Side-chain replacements in a minibinder against a DUF7738 domain protein

The target was a DUF7738 domain-containing protein from Desulfobacteraceae bacterium 4572_87, with this sequence: MVHKVGDKQMKSEFSFNTNSRIIFSNSGMKFKDNTIVLPTKASNLIEIFGSQPRILNADKETGNMFYFWDNLGIYAIKDVKSETIVEISIAMNKDENQEEYYPFSMFNGDIQIEEFVFNGKTSLMKLEKTGMFISESILFLEKKLGKYLLDVEIGDEDELLNVGVFQLPL

The starting binder was a helical protein of 80 residues: SEERMKANKKRRDVLRGQFEKAYKLNLKALAEWEMLKAAGREEDVDRIAELEAMMAGLEAFMKGILDEIIALKEEDAADS

Predicted starting complex, target first:
Amino acid sequence: MVHKVGDKQMKSEFSFNTNSRIIFSNSGMKFKDNTIVLPTKASNLIEIFGSQPRILNADKETGNMFYFWDNLGIYAIKDVKSETIVEISIAMNKDENQEEYYPFSMFNGDIQIEEFVFNGKTSLMKLEKTGMFISESILFLEKKLGKYLLDVEIGDEDELLNVGVFQLPL
Amino acid sequence: SEERMKANKKRRDVLRGQFEKAYKLNLKALAEWEMLKAAGREEDVDRIAELEAMMAGLEAFMKGILDEIIALKEEDAADS
């Protein structure tokens, strides 16, 4: 019985009882009853997130296509050369400079990495205190999870803009 | 002034977009570099060098952007 005492017990028990959660692990991204592994086909995400993503054409600089599930606040990047999804991202707060290249609605739920649970209202300081992220700049926090790299983009006011998962070929 | 702070905010927004693009390109380059280094093949030596040069350029570019973002924020703080 791990749920005996105080606020820590309530938070842990609450975390296990919510279904509005995205969980990142070395096994991939869990959304509802689906575990998503990268790379994957866009058709797989269409089955999981919805049949009518908003699709933007390839960016000339990167060769990427963008898929947006605006109602969920989830978006994905397809590498045109490989024709596979190589990144999935969750929008937690509006990115002022990415109007059409960003979901129109923000994800309305929690993100979990290991035992840490957070969302768009969580302070940057709280993430930094976990000690689980590496900062390569003031703009991104990073965490390796097996073959995956997670990045958390930090806004101009230290707000958590989005979290994405990218597969490293290790 | 408020007009200067508003212009600085708009400039920071542009710089942040440029940083994000460079950051993603750098991650893509790093991923390929790690794969090629692990394979250890002689035929990949020139591509590895190309990736290292690309990453060095992107990292210098990103550092310049960060320095400018910080300078703009310091300017706004001094005006308040």

The site spanned several target strands and their flanking loops. Helix 1 of the binder ran from the target's Asp156, across Phe140 and an acidic stretch including Glu87, Glu142, Asp151 and Glu153, to a nonpolar patch around Phe166 and Pro169. Helix 2 met the target loop from Ser137 to Leu139 and also reached Asp156.

Nothing here was measured at the bench; the structures and the effects on binding are all computed predictions. Each design was made from, and compared with, the best one up to that point, called the parent. Replacements are always in the binder.

1. Glutamate in place of Asp13 and asparagine in place of Ala31, both in helix 1, left predicted binding about the same. Glu13 met the target's Asn97 through a backbone hydrogen bond, where the aspartate had simply rested against it. Asn31 stayed on the target's Pro169 but lost Phe166. Either both changes mattered little or they offset each other, and the parent was kept.

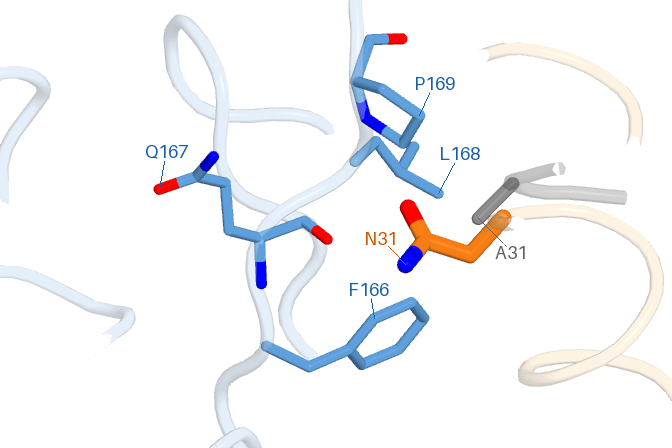
Asparagine in place of Ala31 near the target's Phe166 and Pro169, with the old side chain gray, the new one orange and target residues blue. Dashes in these pictures mark polar contacts in a single prediction; the text follows the consensus of the predictions, so the two can differ.

2. With asparagine in place of Asp13 and glutamate in place of Lys24, the design was predicted to bind far worse. No reliable pose emerged, so there were no new contacts to read. Lys24 had formed salt bridges with the target's Glu87 and Asp151, and reversing its charge beside two carboxylates was the likelier cause, although it was not tested alone.

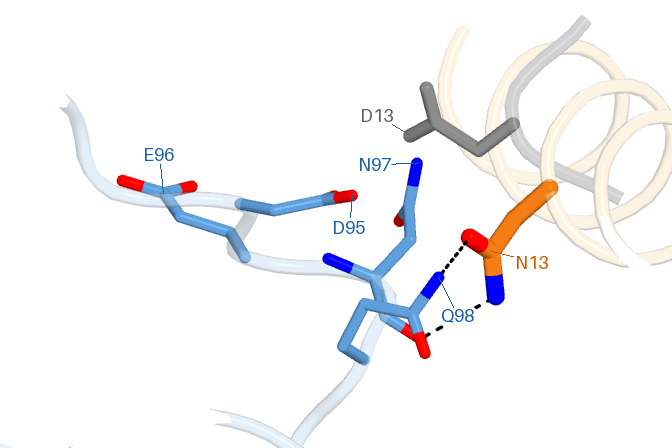
Asparagine in place of Asp13, with the target's Asp95, Asn97 and Gln98.

3. Alanine in place of Asp13 and tyrosine in place of Glu20 gave a predicted loss. Ala13 remained against the target's Asn97. Glu20 had sat uncomfortably near the target's Asp95 and Glu153 while hydrogen bonding to Gln98; tyrosine removed both the repulsion and that bond, and lay on Phe140. The pose also shifted and the binder's Lys9 let go of the target's Asp156, so the cost could not be traced to one contact.

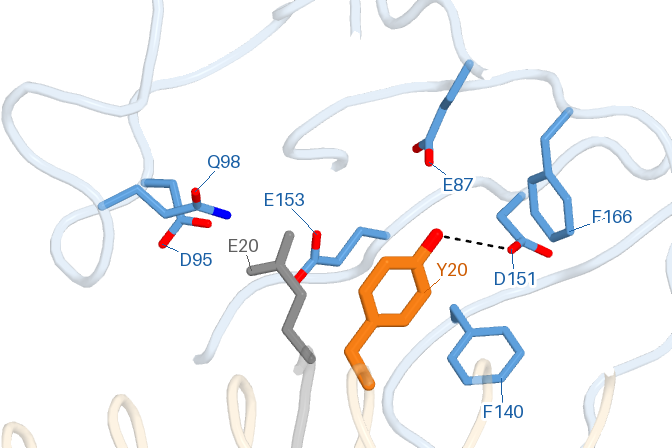
Tyrosine in place of Glu20, with the target's Asp95, Gln98, Phe140 and Glu153.

4. In helix 2, aspartate in place of Leu66 and leucine in place of Ile70 produced a predicted gain. Leu66 had covered the target's Ser137, Ile138 and Leu139, whereas Asp66 touched only the serine, a more natural neighbor for a polar group. Leu70 and the binder's Ile69 now both leaned on the target's Ile138, and the binder's Arg16 gained a salt bridge to Glu153 of the target. The helix may have settled better against the loop, but neither replacement could be credited separately. This design became the parent.

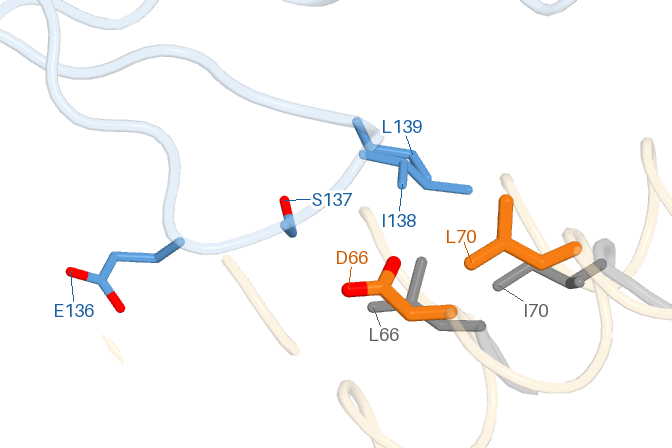
Aspartate in place of Leu66 and leucine in place of Ile70, beside the target's Ser137, Ile138 and Leu139.

5. Glutamine in place of Lys9 and phenylalanine in place of Glu34 made no appreciable difference to predicted binding. Gln9 hydrogen bonded to the target's Asp156, which the lysine had lain against. Phe34 covered the target's Leu168 and Pro169, which the glutamate had only grazed. Any benefit from that nonpolar contact may have been offset by removing a positive charge near Asp156. The parent stayed as it was.

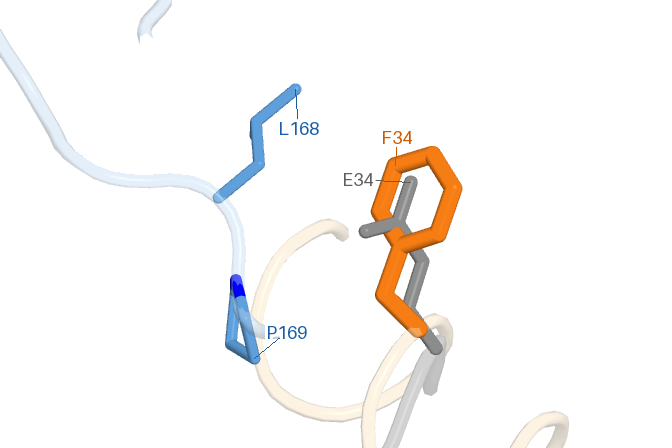
Phenylalanine in place of Glu34, with the target's Leu168 and Pro169.

6. The design with isoleucine in place of Arg16 and leucine in place of Ala31 was predicted to bind worse. Arg16 had lain along the target's Leu139, Gly155 and Asp156, with a salt bridge to Glu153 and a hydrogen bond to the backbone of Ile154. Isoleucine kept some packing but could make neither polar interaction. Leu31 added contact with the target's Leu168, evidently not enough to rescue the pair.

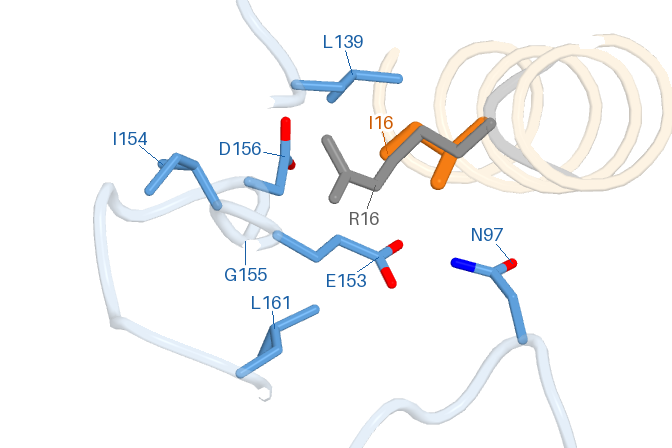
Isoleucine in place of Arg16, with the target's Leu139, Glu153, Ile154 and Asp156.

7. Lysine in place of Arg16, on its own, caused a large predicted loss. The lysine still touched the target's Leu139 and formed a salt bridge with Asp156, but the links to Glu153 and the Ile154 backbone were gone. Positive charge was therefore not sufficient. Arginine's longer reach and broad guanidinium group, which can donate hydrogen bonds in several directions, probably suited this spot. The contacts did not explain why lysine fared worse than the isoleucine design.

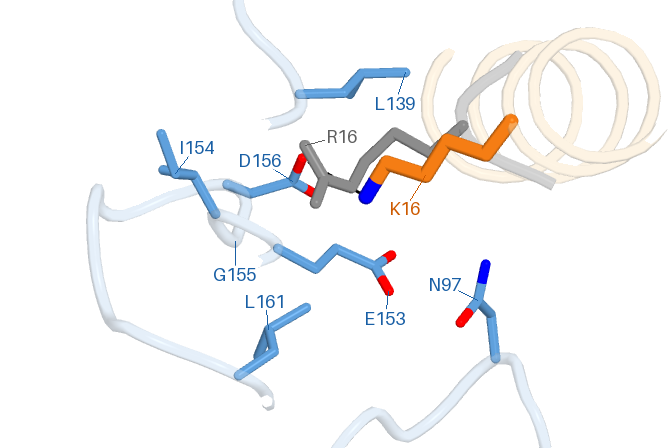
Lysine in place of Arg16, with the target's Leu139, Glu153, Ile154 and Asp156.

8. Tryptophan in place of Tyr23, together with asparagine in place of Glu34, was predicted to bind much worse. Tyr23 had fitted against the target's Phe140, Glu142 and Asp151 and hydrogen bonded to Glu142. The bulkier indole lay on Asp151 and Phe166, giving up Phe140 and that bond, while the binder's Arg16 lost its salt bridge. Asn34 did bond to the backbone of the target's Leu170, so I suspected the tryptophan more.

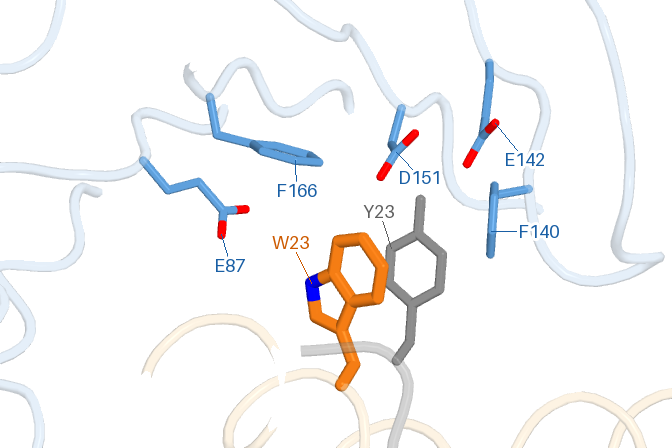
Tryptophan in place of Tyr23, with the target's Phe140, Glu142, Asp151 and Phe166.

9. Lysine in place of Arg16, now with alanine in place of Asp66, gave a large predicted loss. Of the arginine's target contacts, Lys16 retained only Leu139. Ala66 touched the target's Ile138 instead of Ser137. Since the lysine alone had been very costly, this said little about alanine except that it did not compensate.

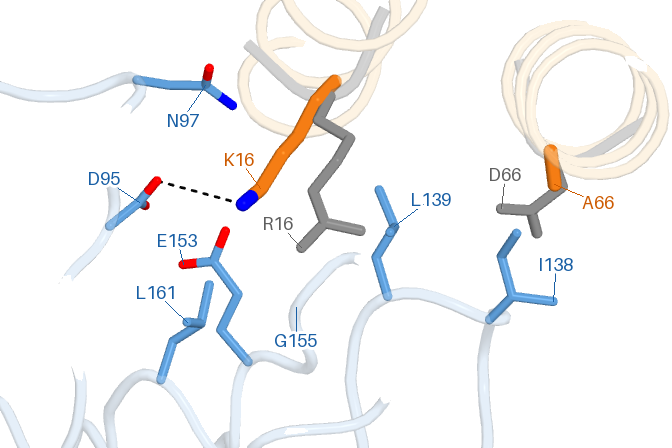
Lysine in place of Arg16 and alanine in place of Asp66, with the target's Ile138, Leu139 and Glu153.

10. Leucine in place of Glu34, with no other replacement, was predicted to bind better. It rested on the target's Leu168 and Pro169, which glutamate had scarcely reached, although the binder's Leu30 lost contact with Leu168. Covering this nonpolar edge with an uncharged, greasy side chain plausibly explained the gain. Phenylalanine had reached the same residues in design 5 with no net benefit, but its accompanying replacement prevented a clean comparison. Leu34 was carried into the new parent.

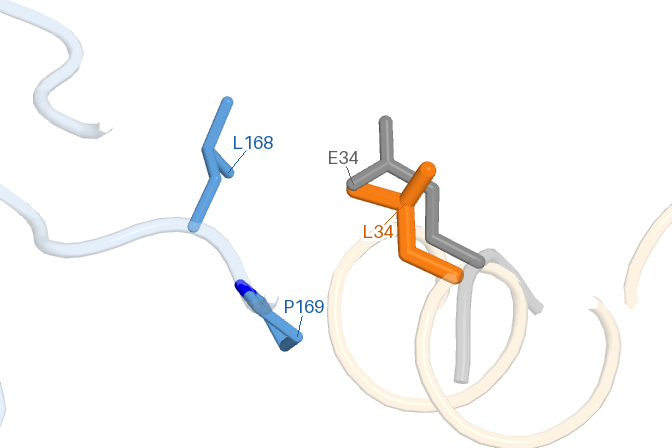
Leucine in place of Glu34, with the target's Leu168 and Pro169.

11. Predicted binding was essentially unchanged by methionine in place of Ala38, further along helix 1. The longer side chain reached the target's Leu170, which alanine had only brushed. That residue ends the target chain and may be too exposed or mobile to reward extra contact. The methionine was not kept.

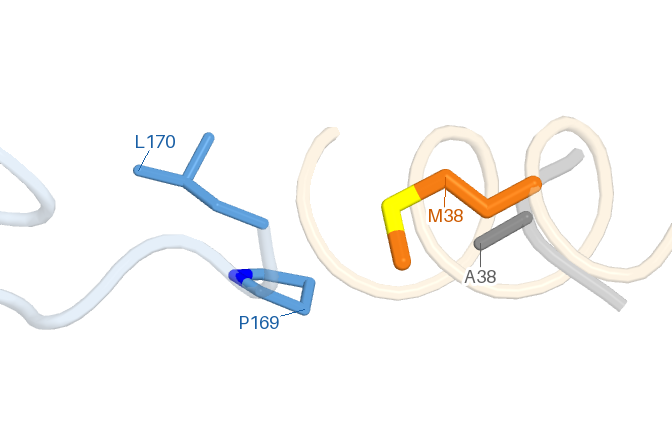
Methionine in place of Ala38, with the target's Pro169 and Leu170.

12. Serine in place of Leu25 and methionine in place of Ile69 led to a predicted loss. Leu25 had leaned on the target's Thr62, and the small, polar serine found no lasting partner. Met69 kept the target's Ile138 and added Leu139. The lost packing on Thr62 was a reasonable suspect, though the flexible methionine could also have carried a cost.

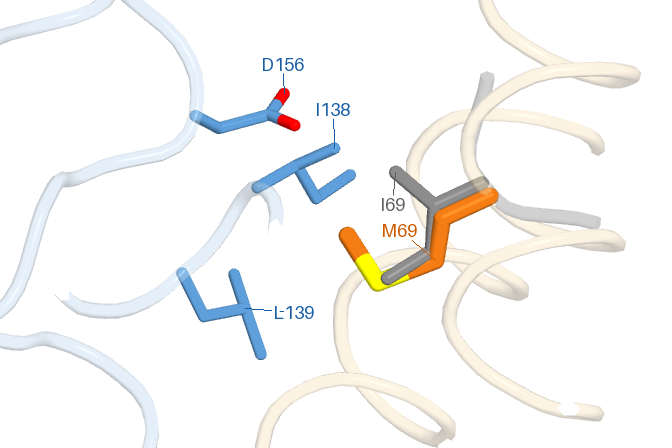
Methionine in place of Ile69, with the target's Ile138 and Leu139.

13. With valine in place of Ile69 and methionine in place of Leu70, the binder was predicted to bind worse. Both new side chains touched the target's Ile138, which Ile69 had packed against and Leu70 had only just reached in this parent. Elsewhere, the binder's Lys9 lost its salt bridge to the target's Asp156. The local contacts offered no clear explanation.

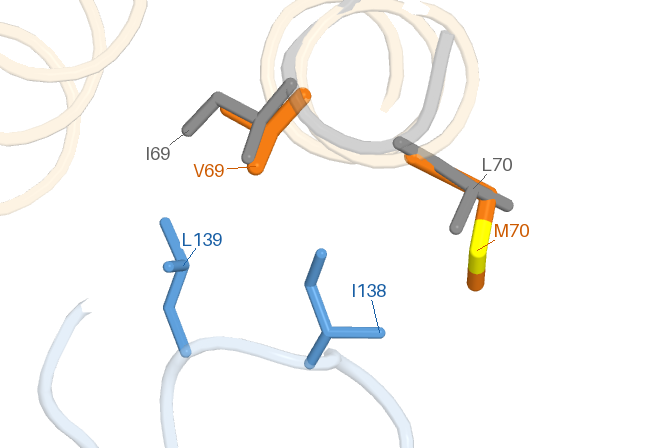
Valine in place of Ile69 and methionine in place of Leu70, with the target's Ile138 and Leu139.

14. A large predicted loss followed from leucine in place of Asp13 and proline in place of Tyr23. Leu13 made a backbone hydrogen bond with the target's Asn97, which the aspartate had hardly contacted. Pro23 kept the target's Phe140 but lost Glu142 and Asp151. Proline also lacks the amide hydrogen needed in the middle of a helix, so it may have disturbed helix 1; the binder's Lys28 lost its salt bridge to the target's Asp79 as well.

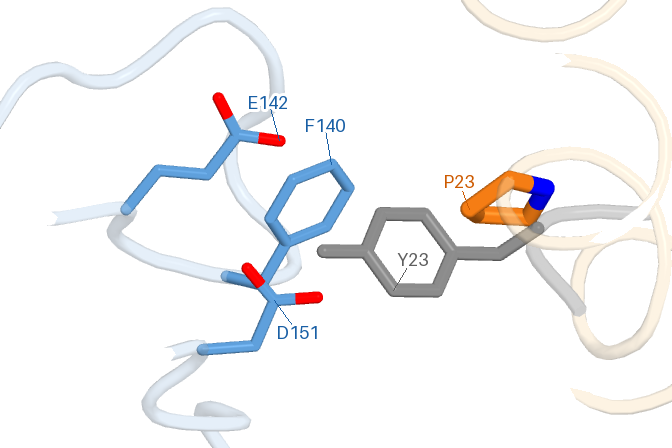
Proline in place of Tyr23, with the target's Phe140, Glu142 and Asp151.

15. Valine in place of Tyr23 and tryptophan in place of Leu27 were together predicted to bind worse. Val23 made no consistent contact with the target. Trp27 spread over the target's Leu149, Phe166 and Pro169, where leucine had touched only Phe166. The broader nonpolar contact apparently could not make up for the tyrosine's packing and hydrogen bond, and the parent was retained.

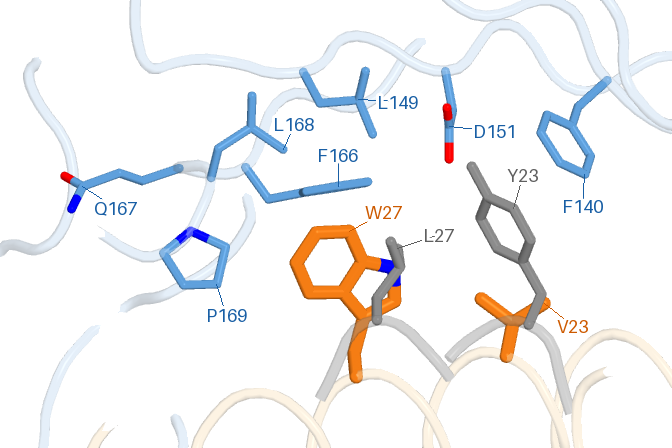
Tryptophan in place of Leu27 and valine in place of Tyr23, with the target's Phe140, Leu149, Phe166 and Pro169.

16. Histidine in place of Phe19 and arginine in place of Glu20 brought a predicted gain. His19 preserved the ring contact with the target's Leu139 and Phe140 and added a hydrogen bond to Ser137. Arg20 formed salt bridges with the target's Asp95 and Glu153, the very carboxylates that glutamate had faced, and lay against Gln98 and Phe140. Turning repulsion into attraction was an appealing explanation, but the histidine may have contributed too. Both passed into the new parent.

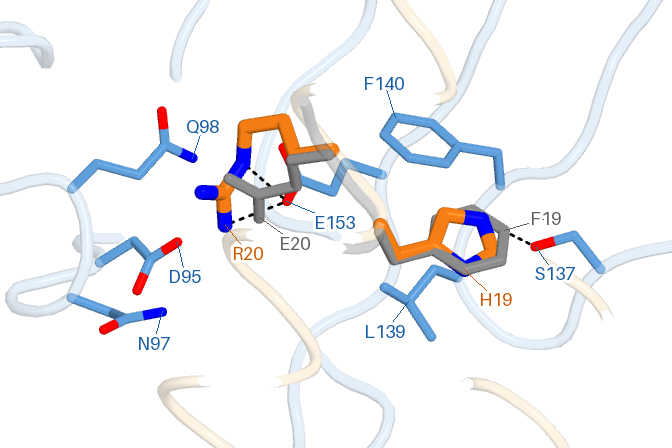
Arginine in place of Glu20 and histidine in place of Phe19, with the target's Asp95, Ser137, Phe140 and Glu153.

17. Tyrosine in place of Arg20 and valine in place of Leu27 resulted in a predicted loss. Tyr20 still lay on the target's Phe140 and Glu153 but could not form either salt bridge. Val27 kept the target's Phe166 and added Leu149. Read alongside design 3, this suggested that position 20 benefited from positive charge more than from an aromatic ring, though tyrosine was never tried alone.

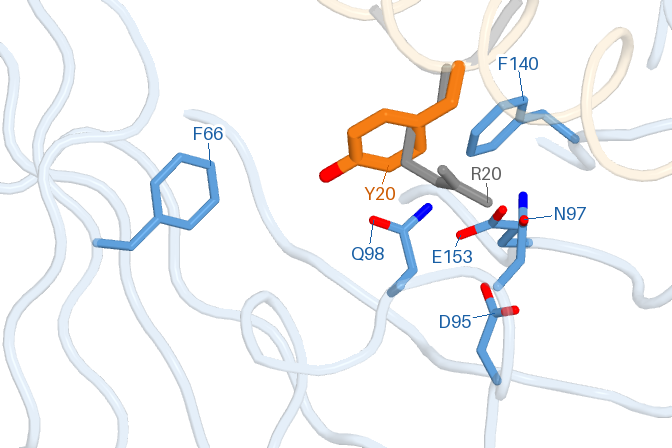
Tyrosine in place of Arg20, with the target's Asp95, Gln98, Phe140 and Glu153.

18. Arginine in place of Lys24 and tyrosine in place of Leu30 were about neutral for predicted binding. Arg24 exchanged the lysine's salt bridge with the target's Glu87 for packing against the target's Phe66 and Ile77. Tyr30 touched the target's Leu168 just as leucine had. One kind of contact seemed to substitute for another, and neither replacement was kept.

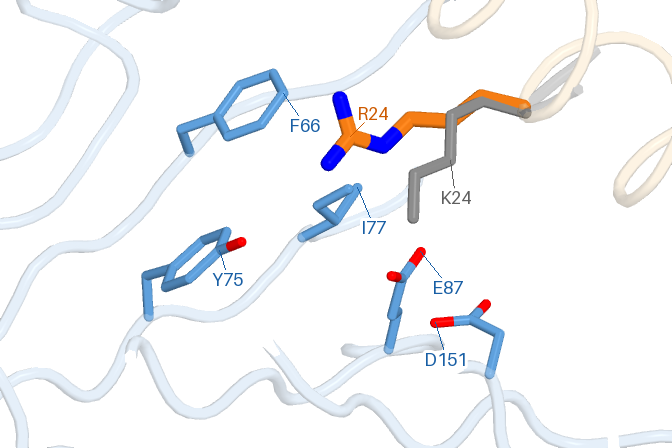
Arginine in place of Lys24, with the target's Phe66, Ile77 and Glu87.

The best binder overall was design 16, which carried His19, Arg20, Leu34, Asp66 and Leu70. It had a confidently modelled interface and was predicted to bind far better than the start.

Its sequence was: SEERMKANKKRRDVLRGQHRKAYKLNLKALAEWLMLKAAGREEDVDRIAELEAMMAGLEAFMKGIDDEILALKEEDAADS

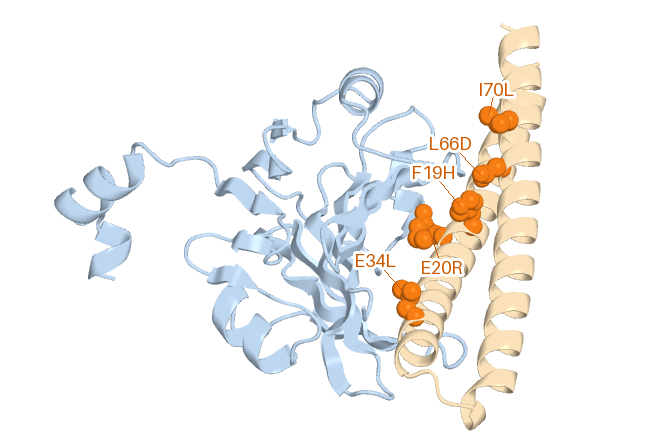
The whole final complex, with the target pale blue, the binder pale orange and the side chains that differ from the start as orange spheres.

Against this target, the predictions favored a helix that presents positive charge to the acidic residues. Arg16 had the clearest support, since even lysine was a poor substitute; in the final model it held the target's Ile154 backbone and lay along Leu139, Gly155 and Asp156. Arg20 paired with the target's Asp95 and Glu153, and Lys24 with Glu87. The binder's Arg12, Lys21, Lys28 and Lys73 made further salt bridges but were never varied. Among the rings, the predictions favored Tyr23, packed on the target's Phe140 and bonded to Glu142, and accommodated a polar histidine at 19 beside the target's Ser137.

At the nonpolar end they favored leucine at 34, near the target's Leu168, while more bulk at binder positions 30 and 38 brought no evident gain. On helix 2 they favored Asp66 and Leu70 as a pair, with Ile69 retained against the target's Ile138. The things to avoid, on the same computed evidence, were replacing Arg16 and, less certainly because those changes came in pairs, replacing Tyr23, placing acids at 20 or 24, and swapping Leu25 for a small polar residue.